# Nanobody substitutions at the surface of an ArsR-type domain

The nanobody covered a surface of helices, a short stretch of strand and neighbouring loops on a bacterial HTH arsR-type domain-containing protein. This patch presented nonpolar side chains, acidic and basic groups, and exposed backbone.

Target sequence: MATMSDKAQHPHPIDAERVAHAKARVPSAEDAGRLTSLLSMMADPVRLRLIYALDVSEELCVGDLAIALEVSEDSVSYALKLLRSAGLVVTRKQGRVVFNRLAEDFPEPLRDHCLRQLVAITRR

Starting nanobody (VHH) sequence: QVQLVESGGALVQPGGSLRLSCAASGFESDSVSVRWYRQAPGKEREWVAGMNLLLGFTSYEDSVKGRFTISRDDARNTVYLQMNSLKPEDTAVYYCNVNQDVEYWGQGTQVTVSS

All structures and effects on binding were computed rather than measured, and are at best plausible estimates. Residues were numbered sequentially along each chain, not by an antibody scheme. Each variant carried one binder substitution and was compared with the working design, the best design up to that point.

## CDR1 and the loop around target Gly87

The substitution p.Ser33Arg replaced a serine that only grazed target Gly87 and Asp105. The variant ranked far lower than the starting design. No reliable binding pose emerged, perhaps because arginine was too large for this position despite the nearby acidic group.

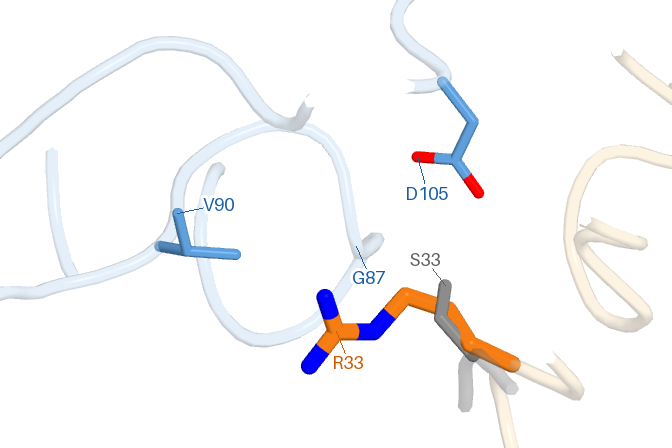
The p.Ser33Arg site, with the old side chain in gray, the new one in orange, and target Gly87, Val90 and Asp105 in blue. These views use one predicted model apiece and draw its polar contacts as dashes; the discussion ignores those that don't recur across predictions.

In p.Val32Leu, a valine in marginal contact with target Ser85, Ala86 and Gly87 was lengthened. Predicted affinity was essentially unchanged, and valine was retained. Leucine made no persistent contact with the target, so its extra carbon apparently added nothing.

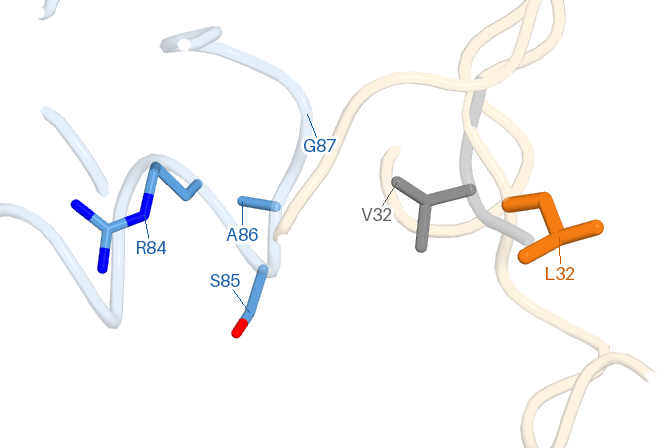
Binder p.Val32Leu beside target Arg84, Ser85, Ala86 and Gly87.

## CDR3 and the target strand

Binder Asn99, changed by p.Asn99Lys, lay against target Val90 and hydrogen-bonded to the Thr91 backbone. This variant scored below the working design. Lysine preserved those contacts, but binder Arg35 lost its hydrogen bond to the target Gly87 backbone, which may account for the decline.

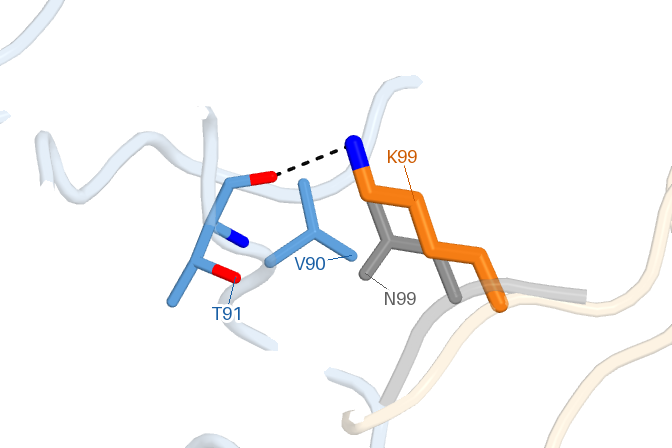
Binder p.Asn99Lys with target Val90 and Thr91.

## CDR1 and CDR2 around target Asp105

With p.Gly50Met, a long side chain replaced a CDR2 glycine that just reached target Asp105. By the model, the variant was much less likely to bind. It could not be placed with confidence, suggesting that there was little room for methionine here.

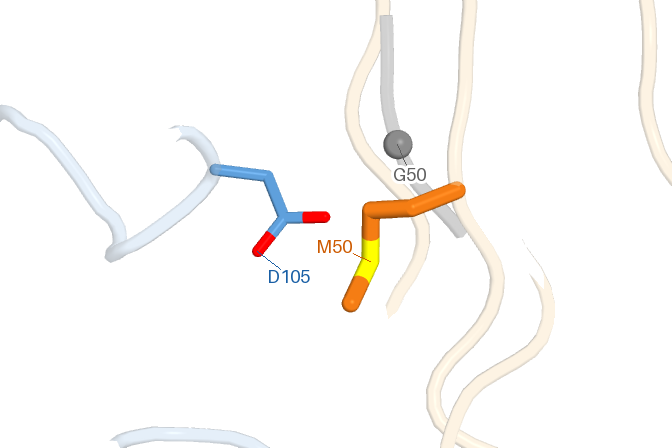
Binder p.Gly50Met near target Asp105.

The CDR1 substitution p.Arg35Tyr replaced an arginine that rested against target Asp105, formed a salt bridge with it and hydrogen-bonded to the Gly87 backbone. Predicted affinity was far lower. The pose became uncertain, plausibly because neutral tyrosine could not supply the charge pairing.

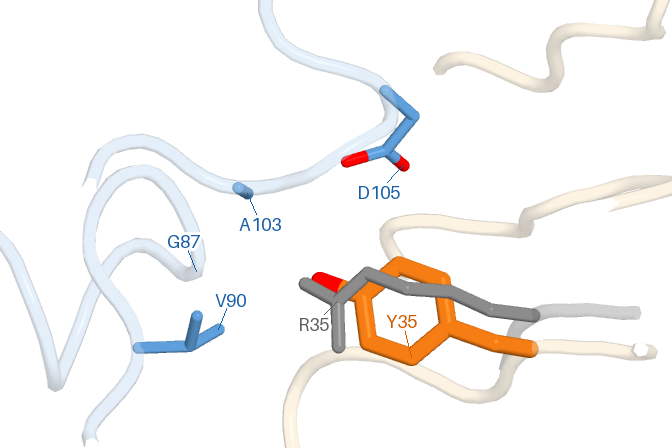
Binder p.Arg35Tyr with target Gly87, Val90, Ala103 and Asp105.

In p.Ser33Lys, lysine took the place of the serine lightly touching target Gly87 and Asp105. The variant scored far below the working design. As with arginine, no dependable complex was predicted, implying that a long, positively charged side chain was poorly accommodated at this position.

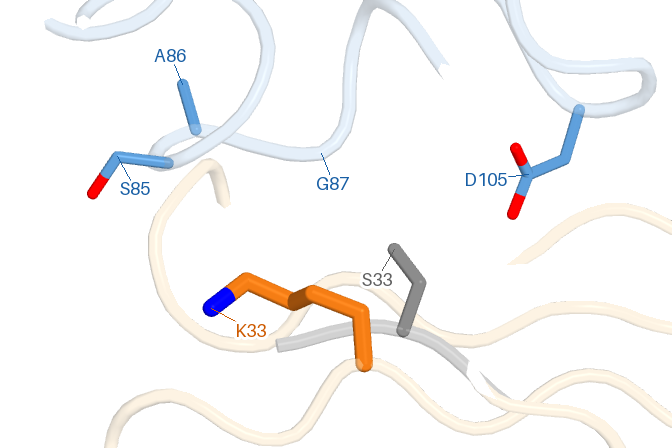
Binder p.Ser33Lys alongside target Ser85, Ala86, Gly87 and Asp105.

The substitution p.Arg35Phe exchanged the arginine linking target Gly87 and Asp105 for a nonpolar ring. It ranked far lower. Its binding geometry was unresolved, probably because phenylalanine offered neither a charge nor a side-chain hydrogen-bond donor.

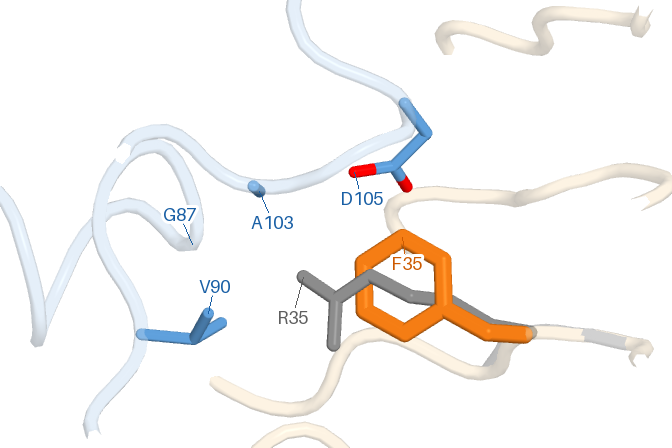
Binder p.Arg35Phe, laid onto the earlier design's pose, with target Gly87, Val90, Ala103 and Asp105.

In CDR2, p.Phe57Pro replaced an aromatic ring seated against target Leu88 and Pro107. The model judged binding much less likely. No trustworthy pose remained; proline may have removed hydrophobic contact, distorted the binder backbone, or both.

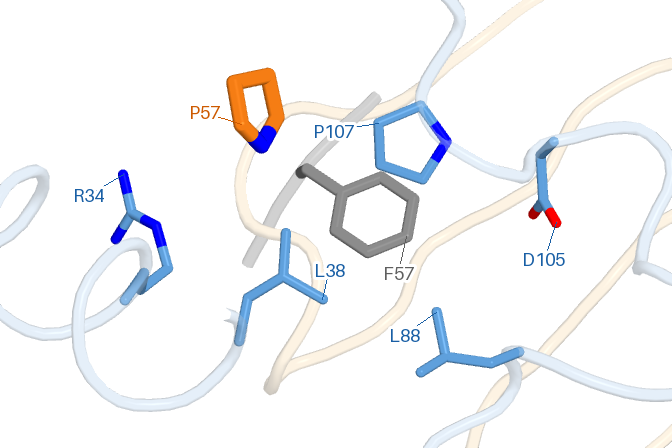
Binder p.Phe57Pro with target Arg34, Leu38, Leu88, Asp105 and Pro107.

## CDR3 between target Arg84 and Thr91

Binder Gln100 had only faint contact with target Arg84, Ser85 and Thr91 before p.Gln100Thr shortened it. The variant ranked lower, leaving the starting sequence as the working design. Threonine held no stable target contact, while binder Val32 gained contact with target Ser85. These changes did not clearly explain the result.

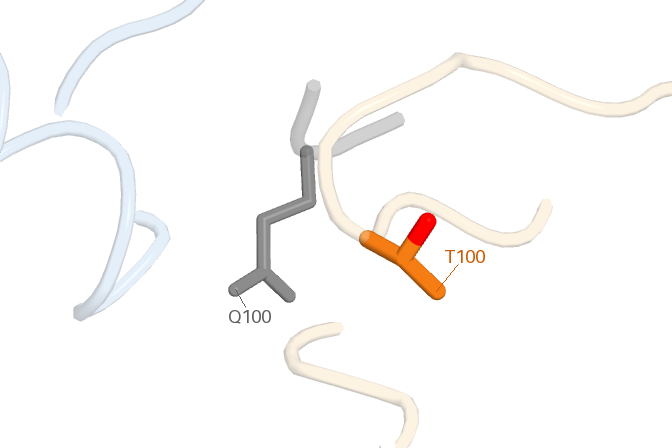
Binder p.Gln100Thr, with the old binder laid onto the new pose and no target residue close enough to be drawn.

The substitution p.Asn99Gln added a methylene group to the asparagine that contacted target Val90 and the Thr91 backbone. Predicted affinity was higher, and this variant became the working design. Gln99 hydrogen-bonded instead to the backbone of target Arg84 and Val89. Binder Val32 also settled against target Ser85, and binder Glu103 against target Val90, while binder Ser59 lost its packing and hydrogen bond with target Asp105. The longer amide probably reached backbone groups that asparagine could not. Length alone seemed insufficient, given the result with lysine.

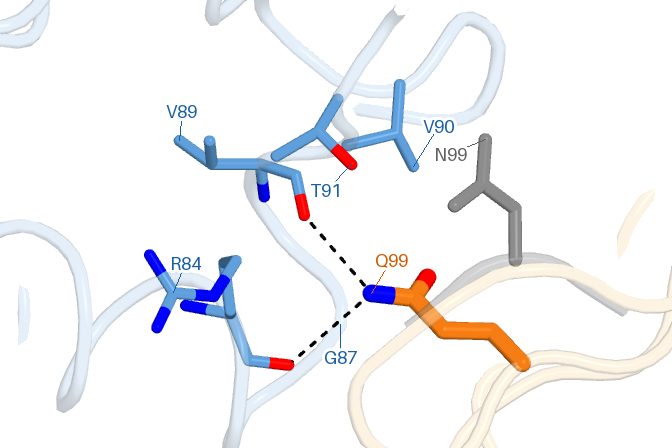
Binder p.Asn99Gln with target Arg84, Gly87, Val89, Val90 and Thr91.

## Contacts around target Ala86 and Gly87

On the Gln99 background, p.Val32Tyr enlarged a valine that now nestled against target Ser85 and Ala86. The variant scored far below the working design. Tyrosine found no lasting target contact. Binder Gln99 gained contact with target Val90 but lost its hydrogen bonds to Arg84 and Val89, and binder Tyr37 lost its packing against target Glu104. The bulky ring may have shifted the wider interface in a way that leucine had not.

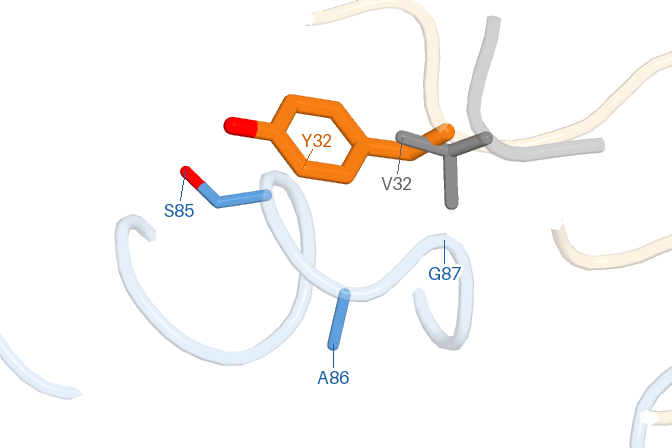
Binder p.Val32Tyr beside target Ser85, Ala86 and Gly87.

In p.Arg35Leu, an aliphatic side chain replaced the arginine bonded to target Asp105 and Gly87. Predicted affinity fell sharply. The nanobody had no well-defined placement, consistent with hydrophobic bulk being a poor substitute for these polar interactions.

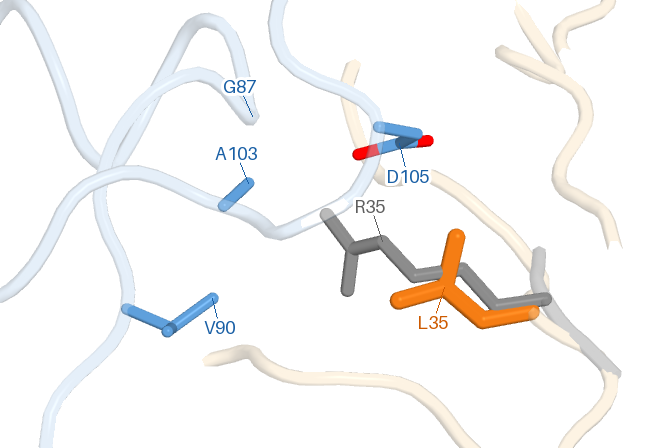
Binder p.Arg35Leu, laid onto the earlier design's pose, with target Gly87, Val90, Ala103 and Asp105.

The CDR2 substitution p.Asn52Gly replaced an asparagine hydrogen-bonded to the backbone of target Ala86. This variant ranked far lower. The model gave no convincing complex, possibly reflecting both loss of that bond and greater loop flexibility.

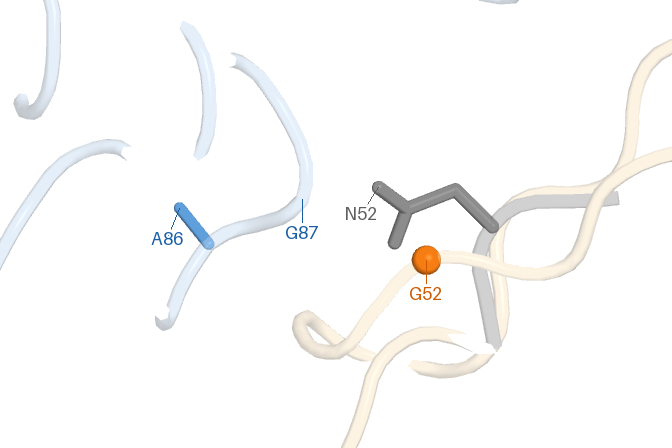
Binder p.Asn52Gly near target Ala86 and Gly87.

With p.Arg35Asn, the arginine spanning target Gly87 and Asp105 became a short, neutral amide. Binding was much less likely, by the model. The pose was again uncertain. Together with the aromatic and aliphatic replacements, this suggested that the position needed arginine's reach and charge, and that polarity alone was inadequate.

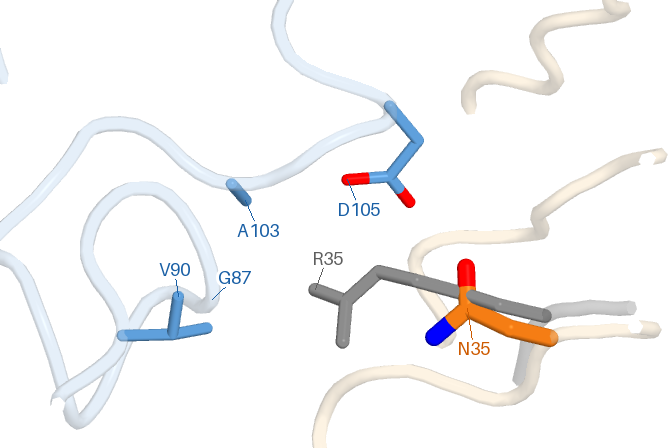
Binder p.Arg35Asn with target Gly87, Val90, Ala103 and Asp105.

## CDR2 and the helix bearing target Arg34

The substitution p.Gly56Lys added a side chain where glycine had scarcely reached target Arg34. The variant scored above the working design and was carried forward. Lys56 lay against target Arg34, and binder Val32 traded contact with target Ser85 for Gly87. Since lysine and arginine are both positive, the benefit more plausibly came from packing of their aliphatic portions than from their charges.

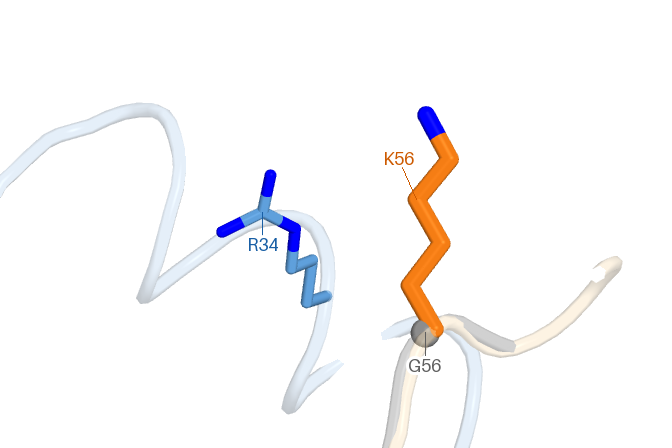
Binder p.Gly56Lys beside target Arg34.

In the design carrying Gln99 and Lys56, p.Leu55Tyr replaced a leucine that contacted target Ser37, Leu38, Met41 and Leu88. It ranked higher and became the working design. Tyr55 kept contact with target Ser37 and Leu38 and gained Ala86, giving up Met41 and Leu88; binder Phe57 also lost contact with target Leu88. The broad ring may have bridged the two helices more effectively, although the contacts alone did not establish why it was favored.

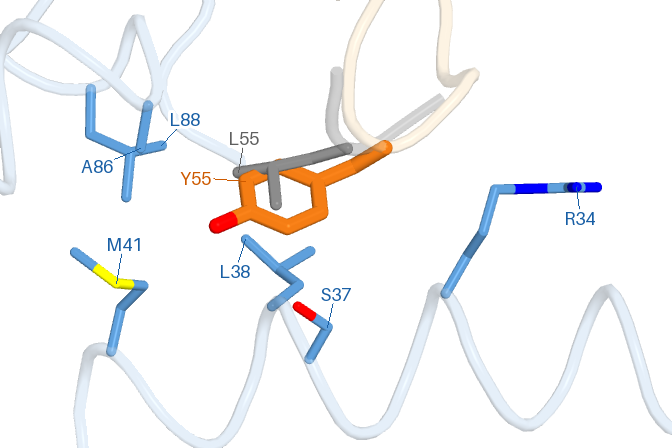
Binder p.Leu55Tyr with target Arg34, Ser37, Leu38, Met41, Ala86 and Leu88.

## The interface as a whole

The best design overall carried p.Leu55Tyr/p.Gly56Lys/p.Asn99Gln. It ranked far higher than the starting nanobody, and its interface was predicted with confidence.

Final sequence: QVQLVESGGALVQPGGSLRLSCAASGFESDSVSVRWYRQAPGKEREWVAGMNLLYKFTSYEDSVKGRFTISRDDARNTVYLQMNSLKPEDTAVYYCNVQQDVEYWGQGTQVTVSS

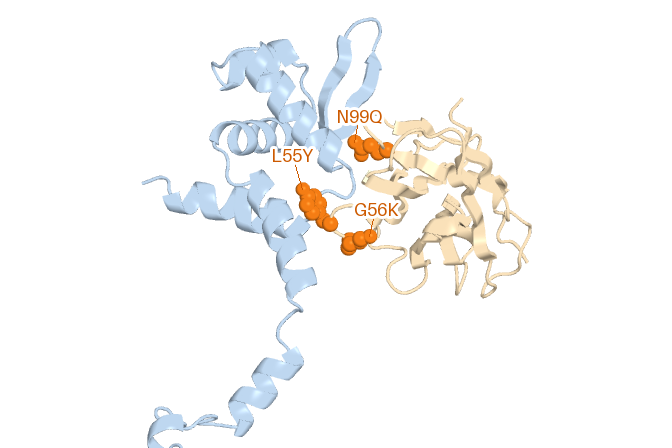
The whole final complex, with the target in pale blue, the binder in pale orange and the side chains that differ from the start as orange spheres.

The predictions favored a binder with well-placed polar anchors: arginine at 35 for target Asp105 and the Gly87 backbone, asparagine at 52 for the target Ala86 backbone, and glutamine at 99 for the backbone of target Arg84 and Val89. Along the helical surface they favored substantial CDR2 side chains: tyrosine at 55 against target Ser37, Leu38 and Ala86, lysine at 56 against target Arg34, and phenylalanine at 57 against target Leu38 and Pro107.

Other modelled contacts were not tested by substitution. Binder Tyr37 and Trp47 met target Glu104, with Trp47 also covering Asp105. Binder Leu54 touched target Ala86, binder Glu103 touched target Val90, and binder Asp101 formed a salt bridge with target Arg84.

The predictions also favored keeping binder Val32, Ser33 and Gly50 compact, although leucine was tolerated at 32. The changes to avoid, by the model, were tyrosine at 32, long basic residues at 33, methionine at 50, glycine at 52, proline at 57 and every tested replacement of Arg35, with smaller penalties for lysine at 99 and threonine at 100.